Side-chain swaps in an antibody Fv directed at a DUF4373 domain-containing protein

The target is a bacterial DUF4373 domain-containing protein: MQKRLLVPSRVRRVPRQFSWVDQRLVRDHHIERCDTAALALYLLLVTVADARGLSYYADASIGRLLSLRPEPLAAARETLTHTGLIAYEAPLYQVLALDAPPATTPLSRSPPVHSRSPGATRGLRSMQEILHQTLGGPS

The starting Fv, numbered sequentially along each chain, is: VH: QITLKESGPTLVKPTQTLTLTCTFSGFSLSSAVIAVSWIRQPPGKALEWLASIYRYDDKDYNPSLKSRLTVTKDTSKNQVVLTMTNMDPVDTATYYCARQYAPNFDYWGQGTLVTVSS VL: DIQMTQSPSSLSTSVGDRVTITCRASQDFLLEVAWYQQKPGKAPKLLIYDTSTLQSGVASRFSGSGSGTDFTFTISSLQPEDVATYFCQQHDDSTFTFGQGTKLEIK

This is the structural model for those sequences.
Amino acid sequence: MQKRLLVPSRVRRVPRQFSWVDQRLVRDHHIERCDTAALALYLLLVTVADARGLSYYADASIGRLLSLRPEPLAAARETLTHTGLIAYEAPLYQVLALDAPPATTPLSRSPPVHSRSPGATRGLRSMQEILHQTLGGPS
Amino acid sequence: QITLKESGPTLVKPTQTLTLTCTFSGFSLSSAVIAVSWIRQPPGKALEWLASIYRYDDKDYNPSLKSRLTVTKDTSKNQVVLTMTNMDPVDTATYYCARQYAPNFDYWGQGTLVTVSS
Amino acid sequence: DIQMTQSPSSLSTSVGDRVTITCRASQDFLLEVAWYQQKPGKAPKLLIYDTSTLQSGVASRFSGSGSGTDFTFTISSLQPEDVATYFCQQHDDSTFTFGQGTKLEIK
Repeated sequence: MQKRLLVPSRVRRVPRQFSWVDQRLVRDHHIERCDTAALALYLLLVTVADARGLSYYADASIGRLLSLRPEPLAAARETLTHTGLIAYEAPLYQVLALDAPPATTPLSRSPPVHSRSPGATRGLRSMQEILHQTLGGPS
Repeated sequence: QITLKESGPTLVKPTQTLTLTCTFSGFSLSSAVIAVSWIRQPPGKALEWLASIYRYDDKDYNPSLKSRLTVTKDTSKNQVVLTMTNMDPVDTATYYCARQYAPNFDYWGQGTLVTVSS
Repeated sequence: DIQMTQSPSSLSTSVGDRVTITCRASQDFLLEVAWYQQKPGKAPKLLIYDTSTLQSGVASRFSGSGSGTDFTFTISSLQPEDVATYFCQQHDDSTFTFGQGTKLEIK
């Protein structure tokens, strides 16, 4: 099946201000450990975080935006923390790098048997690495 | 009891470098959500945040002043030091240090007035 | 980058009156605001954080509300000791911006 534009006049471009999601969220199966509420929270946190993945938000504001009551919100946060996608120390959030396996399943990934070529490994560069070079990382 | 106190010169000449010390007690930089911050207030004007320093020596600076500001800490003395280069009469203000708890400033020093004039 | 504009710049009213001060942000993006009280010659005192949460030890006559770009600070029944300048404060991308202040006086 050929991919084609459905609305040719609306092809997106990278804006001056943007956020990014590591493709390993899907490729390394992190997304499968989260329910819908956890993924909604993750998307919000990625969208609002600074270049270091940091943000400060009250539960009331997040709950209002995502239409989550306090208990589902806390459960979503616990899921994201447990899976290693975020760290949380109230009210501070940090979106975490996906370079290491989740702390709860250190043996969940095995190295590919058919070996990794240098090009294949380098071809999986994160925007986080690019942003650190472009935006001038923290001092 | 949490306290902070600013110390340093009260009169500085234009082009000179200002160095202010914040000595604090009753808390430490023991958590990622705690910082010590510098805020100034020109007479009769709004507060202006200058810099924050955190547990692991990470720092945030006001982008409009970043080239002139340096903040450092000495955790063994419970001190934070602000350095501001190339002072100008428009920098005349009361300089405060404050405890930052996450995004808010919940404890403040009394402030020290710094006058920049010839 | 976000500018905070307070209104009114000054306000004179009577003991027992309801006081309302507003802050408007130049951008709308999940802002939370804090409100501070500053008496002449004194450092600011945090009253409200996260838009509507009272700081410990702050009288219940103070309240905050709002979302988006429009935020409101309210004193339900003005007391003589509430004469001060009031400031809003926001944070964005690890920076902090204060409103220019509202001077509150008793008539």

Every structure and every effect on binding described here comes from computation, not from experiment.

The first mutant combines heavy-chain Y54W + light-chain D93N. Heavy-chain Tyr54 only grazes target Tyr56, while light-chain Asp93 lies near the like charge of target Asp50. The pair likely favors complex formation and becomes the baseline. The Fv adopts a different pose, in which Trp54 still grazes target Tyr56 and Asn93 has no steady partner. Relief of charge repulsion is a plausible reason, although the two swaps are not separated.

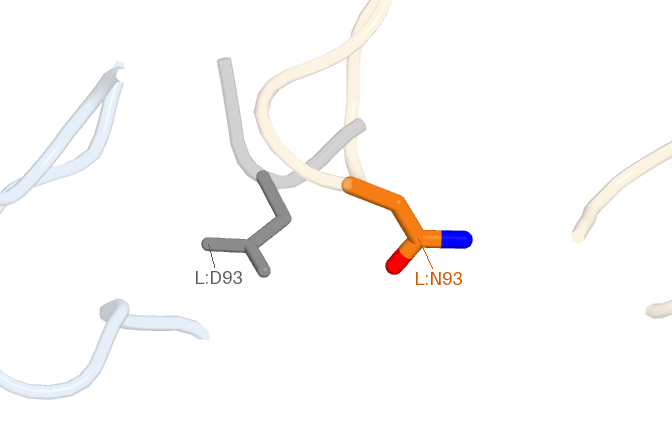
Light-chain D93N, with the old side chain (gray) laid onto the pose of the new (orange); target residues, blue in close-ups, are too distant to appear here. Here and below, any dashes link polar atoms that lie close in one sampled model; the text follows the consensus of the predictions, so the two can differ.

The next mutant is heavy-chain D60H + light-chain F29I. Heavy-chain Asp60 has no lasting contact in this baseline, whereas light-chain Phe29, in CDR-L1, rests on target Val48 and hydrogen-bonds through its backbone to target Tyr57. The pair is predicted to worsen binding greatly. No reliable pose emerges. A β-branched isoleucine may be a poor substitute for the ring, but either swap could be responsible.

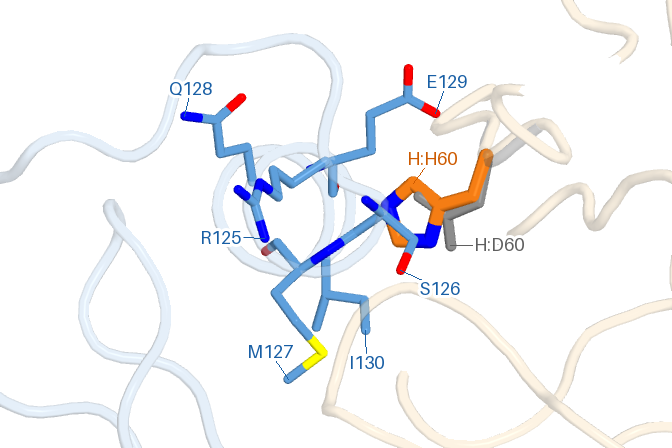
Heavy-chain D60H, laid onto the earlier pose, with target residues Arg125 to Ile130.

Light-chain E32Y replaces a CDR-L1 glutamate that lies against target Tyr57 and Ser61 and hydrogen-bonds to Ser61 and the backbone of Ala58. This mutant's modelled binding is far weaker than that of the baseline. The Fv cannot be placed with confidence, probably because a bulky phenol cannot reproduce the hydrogen bonds of a carboxylate in the same space.

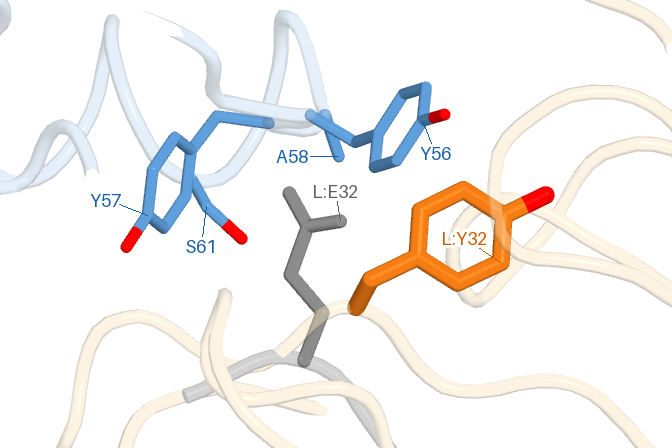
Light-chain E32Y with target Tyr56, Tyr57, Ala58 and Ser61.

Light-chain E32I exchanges the same hydrogen-bonding glutamate for a compact hydrophobic residue. With this swap, predicted binding weakens. Ile32 keeps only the contact with target Tyr57, and as the pose shifts, light-chain Phe29 leaves target Val48 and light-chain Leu30 leaves target Leu44. The glutamate's hydrogen bonds thus appear to help position the whole loop.

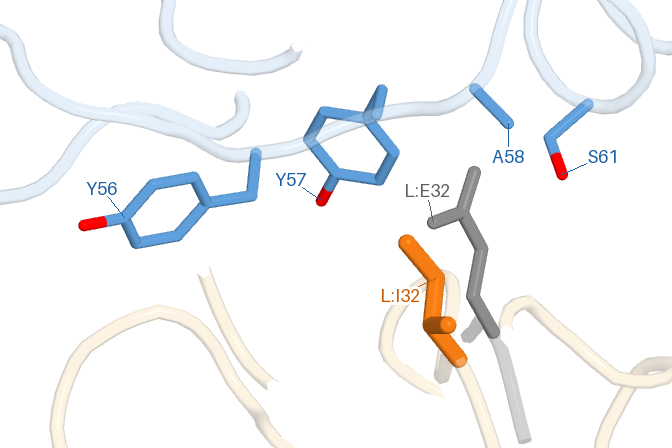
Light-chain E32I with target Tyr56, Tyr57, Ala58 and Ser61.

Heavy-chain A32T + K59G alters a CDR-H1 alanine that brushes target Glu89 and a CDR-H2 lysine without a steady partner. The pair likely leaves complex formation about unaffected, and it is not kept. The pose shifts and Thr32 hydrogen-bonds to target Glu89, a bond that may do little more than replace one to water.

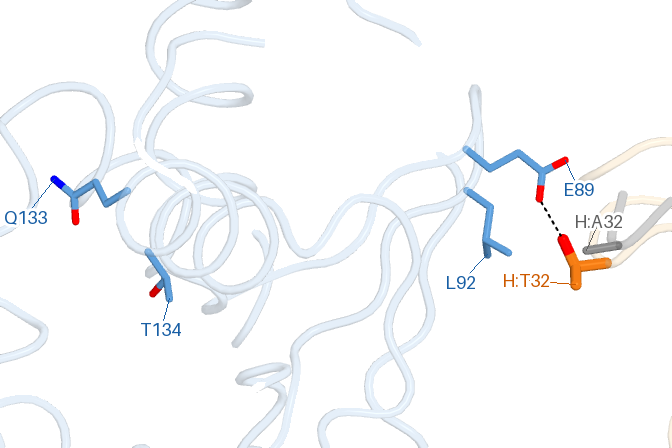
Heavy-chain A32T with target Glu89, Leu92, Gln133 and Thr134.

Heavy-chain A102G removes a CDR-H3 methyl group that sits against target Tyr56 and Pro91. The swap is predicted to improve binding and joins the baseline. In the shifted pose, Gly102 only skims those two residues, so added contact here does not explain the gain. Glycine may relieve crowding or allow a more suitable backbone conformation.

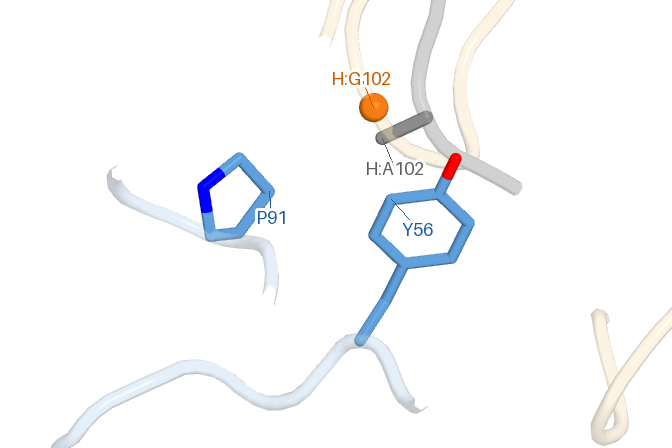
Heavy-chain A102G with target Tyr56 and Pro91.

Heavy-chain G102Y + light-chain D50Y puts rings in place of that glycine and of a CDR-L2 aspartate that touches target Ala58. Computed binding for this mutant is far weaker than the baseline's, and no dependable pose is found. If alanine already crowds heavy-chain position 102, tyrosine should fit worse still, though the light-chain swap may contribute.

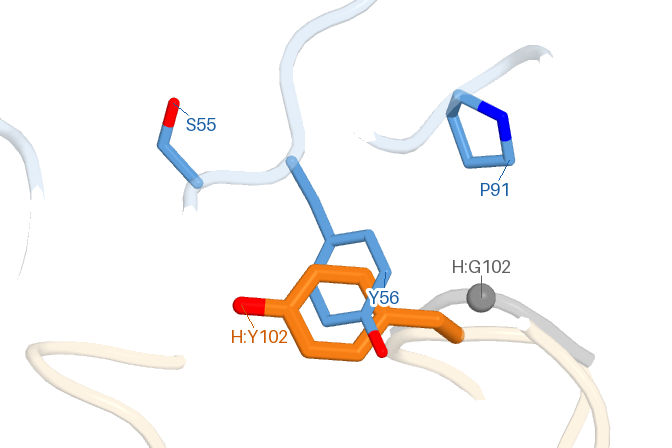
Heavy-chain G102Y, laid onto the earlier pose, with target Ser55, Tyr56 and Pro91.

Heavy-chain Y56I + D58W changes two CDR-H2 residues that make no steady contact with the target. With these swaps, predicted binding weakens. Trp58 settles against target Arg52 and the pose shifts, so that light-chain Asn93 trades its contact with target Asp50 for hydrogen bonds to target Tyr57 and the backbone of target Tyr56. These contacts do not account for the decline.

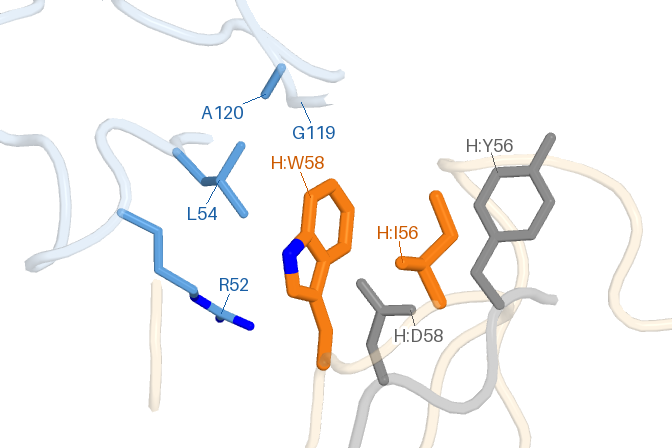
Heavy-chain Y56I + D58W with target Arg52, Leu54, Gly119 and Ala120.

Heavy-chain W54M + light-chain D50M replaces the tryptophan that grazes target Tyr56 and the aspartate beside target Ala58. The pair likely has little effect on complex formation, and the baseline stands. Heavy-chain Met54 has no steady partner, while light-chain Met50 spreads over target Tyr56, Tyr57 and Ala58. The shifted pose costs light-chain Glu32 its packing against target Ser61, so gains and losses may cancel.

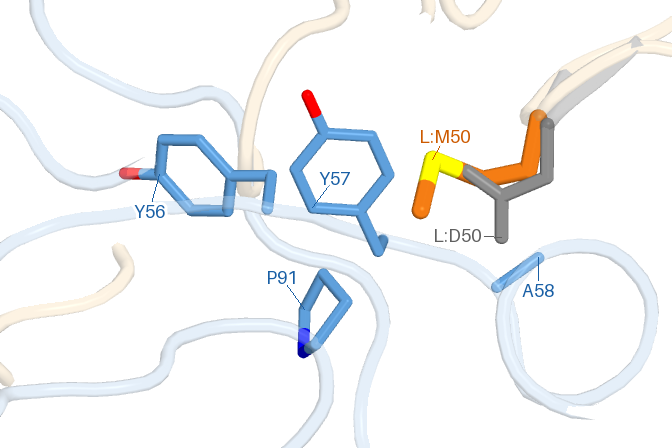
Light-chain D50M, with the old binder laid onto the new pose, beside target Tyr56, Tyr57, Ala58 and Pro91.

Heavy-chain D58Q + G102Y alters an aspartate with no lasting contact and the glycine next to target Tyr56 and Pro91. This combination is expected to worsen binding sharply, and it yields no trustworthy pose. Tyr102 has now fared badly alongside two different swaps, which points to a lack of room for its ring, although it is not tested alone.

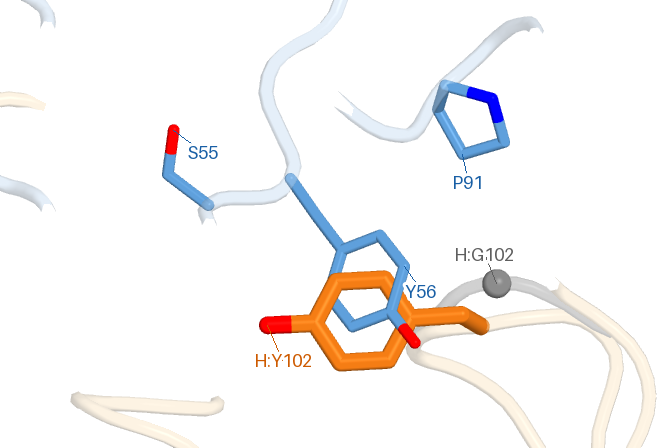
Heavy-chain G102Y, superposed on the earlier pose, with target Ser55, Tyr56 and Pro91.

Heavy-chain G102A + light-chain H91Y returns that glycine to alanine and enlarges a CDR-L3 histidine that lies against target Tyr56. The mutant's predicted binding is weaker than that of the baseline. Ala102 again meets target Tyr56 and Pro91, and Tyr91 keeps the histidine's contact. However, the pose shifts, and light-chain Glu32 loses its packing against target Tyr57 and Ser61 and its bond to target Ala58. Undoing the glycine swap could suffice to explain this, leaving the effect of Tyr91 uncertain.

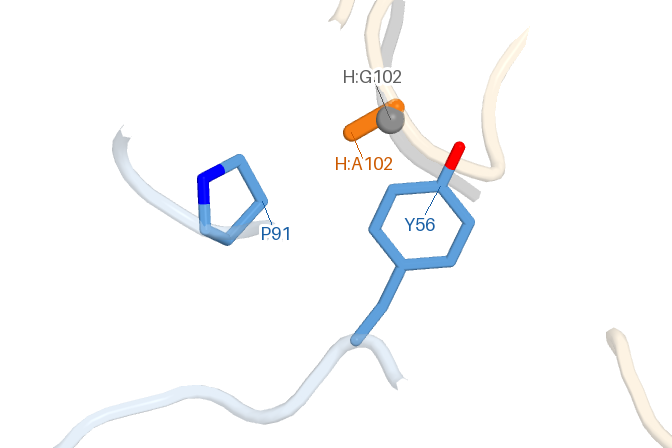
Heavy-chain G102A with target Tyr56 and Pro91.

Heavy-chain Y56T + P103M replaces a CDR-H2 tyrosine without a steady partner and a CDR-H3 proline that rests on target Tyr56. With this pair, modelled binding weakens greatly, and the Fv has no reliable placement. Proline both stiffens a loop and pairs well with aromatic rings, so its loss is the more plausible cause.

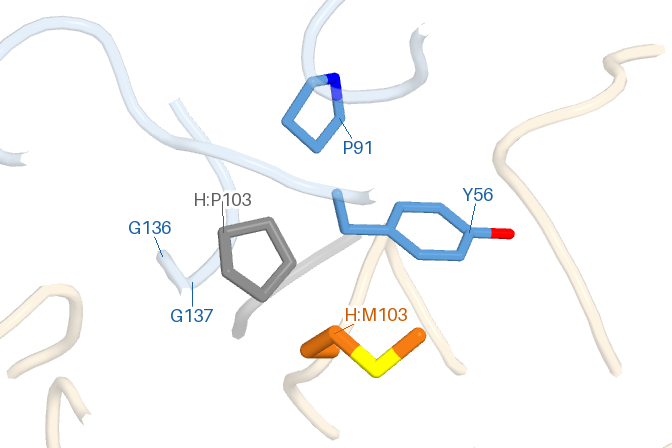
Heavy-chain P103M with target Tyr56, Pro91, Gly136 and Gly137.

In heavy-chain A32V + light-chain H91L, the outgoing alanine touches target Pro118 in the current baseline, and the histidine touches target Tyr56. The pair likely disfavors complex formation. Val32 brushes target Glu89 and Leu92, and Leu91 stays on target Tyr56. As the pose shifts, heavy-chain Tyr101 gains target Pro91, but packing is lost between heavy-chain Val33 and target Glu89 and between light-chain Glu32 and target Ser61. Those losses may outweigh the gain, and either swap could cause them.

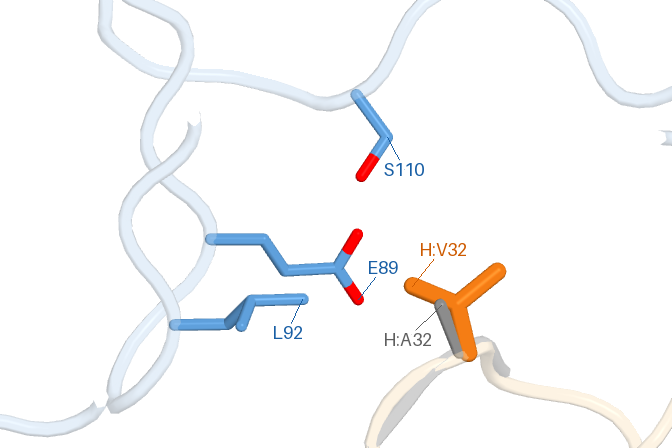
Heavy-chain A32V, with the old binder laid onto the new pose, beside target Glu89, Leu92 and Ser110.

Heavy-chain A35G + W54F shrinks a CDR-H1 alanine with no steady target contact and the CDR-H2 tryptophan that grazes target Tyr56. Predicted binding is stronger than that of the baseline, and both swaps are carried forward. Gly35 still has no partner and Phe54 still only grazes target Tyr56, so the contacts leave the gain unexplained. The smaller residues may let the heavy-chain loops settle better.

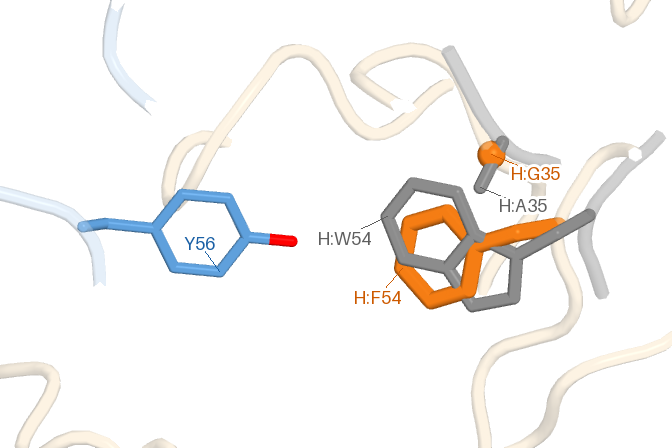
Heavy-chain A35G + W54F with target Tyr56.

Light-chain L30M + E32I changes a CDR-L1 leucine nestled among target Leu44, Tyr57 and Leu65, together with the glutamate bonded to target Ala58 and Ser61. With these swaps, computed binding weakens. Met30 keeps the leucine's packing partners and adds target Ser61 and Ile62, and light-chain Asn93 gains a hydrogen bond to target Tyr57, but Ile32 merely brushes target Tyr56 and Ser61. Since E32I was also unfavorable alone, the extra contacts apparently fail to make up for the carboxylate.

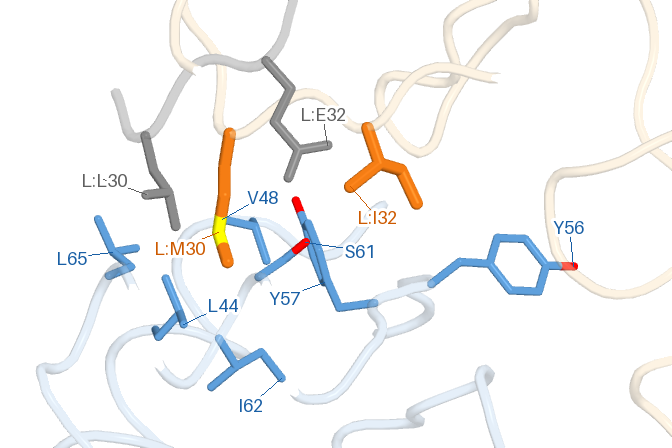
Light-chain L30M + E32I with target Leu44, Val48, Tyr56, Tyr57, Ser61, Ile62 and Leu65.

Heavy-chain A32Y + P103I replaces an alanine that now skims target Glu89 and Leu92, along with the proline on target Tyr56. The pair likely disfavors complex formation strongly, and no credible pose results. The resemblance to the mutant containing P103M suggests that the proline matters, though the bulk of Tyr32 may also interfere.

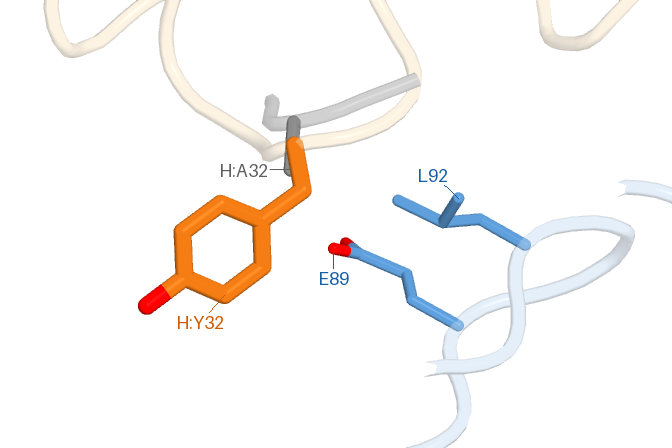
Heavy-chain A32Y with target Glu89 and Leu92.

Light-chain F29L exchanges the ring that rests on target Val48 for a smaller aliphatic side chain. The swap is predicted to worsen binding greatly. Leu29 makes no lasting contact, and light-chain Glu32 loses its packing against target Tyr57. In keeping with the mutant containing F29I, hydrophobicity alone seems insufficient at this position without the reach or flat shape of the ring.

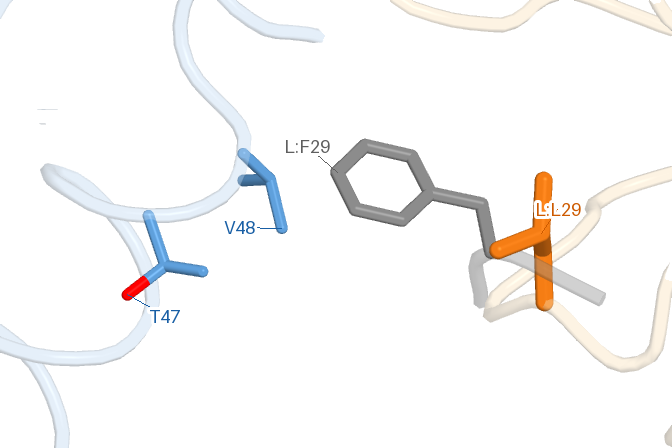
Light-chain F29L with target Thr47 and Val48.

The best design overall carries heavy-chain A35G + Y54F + A102G and light-chain D93N. Its predicted binding is far better than that of the starting Fv, and its interface is modelled with moderate confidence.

Its sequence is: VH: QITLKESGPTLVKPTQTLTLTCTFSGFSLSSAVIGVSWIRQPPGKALEWLASIFRYDDKDYNPSLKSRLTVTKDTSKNQVVLTMTNMDPVDTATYYCARQYGPNFDYWGQGTLVTVSS VL: DIQMTQSPSSLSTSVGDRVTITCRASQDFLLEVAWYQQKPGKAPKLLIYDTSTLQSGVASRFSGSGSGTDFTFTISSLQPEDVATYFCQQHDNSTFTFGQGTKLEIK

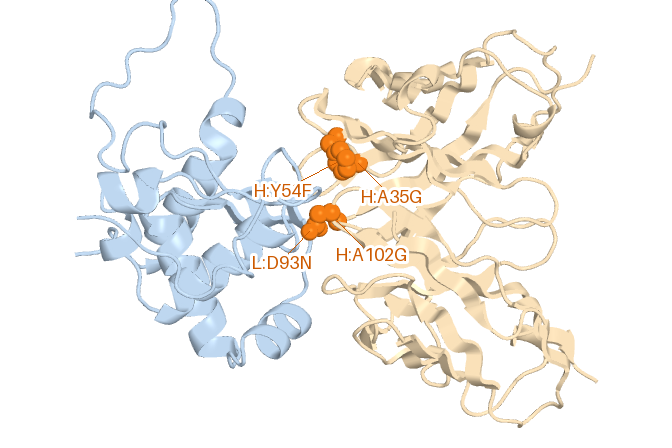
The final complex, with the target in pale blue, the Fv in pale orange and the side chains that differ from the start as orange spheres.

The predictions favor a binder anchored by CDR-L1. In the light chain, this means an aromatic Phe29 on target Val48, a hydrophobic residue such as Leu30 among target Leu44, Tyr57 and Leu65, and the carboxylate of Glu32 bonded to target Ser61 and the Ala58 backbone. A neutral amide appears preferable to an acid at light-chain position 93, where asparagine in the final model hydrogen-bonds to the backbones of target Val48 and Tyr56.

Around target Tyr56, the favored arrangement is heavy-chain Gly102 and Pro103 with light-chain His91, while heavy-chain Gly35 and Phe54 are supported only as a pair. Further contacts in the final model join heavy-chain Ser31 and Val33 to target Glu89, heavy-chain Asp60 to target Arg52 and light-chain Asp50 to target Ala58, though none is tested in isolation. The predictions argue against losing the ring or the carboxylate of CDR-L1 and, on the evidence of paired swaps, against large residues at heavy-chain position 102 or replacing the neighboring proline. New contacts elsewhere bring no predicted gain in the mutants that loosen the hold of light-chain Glu32.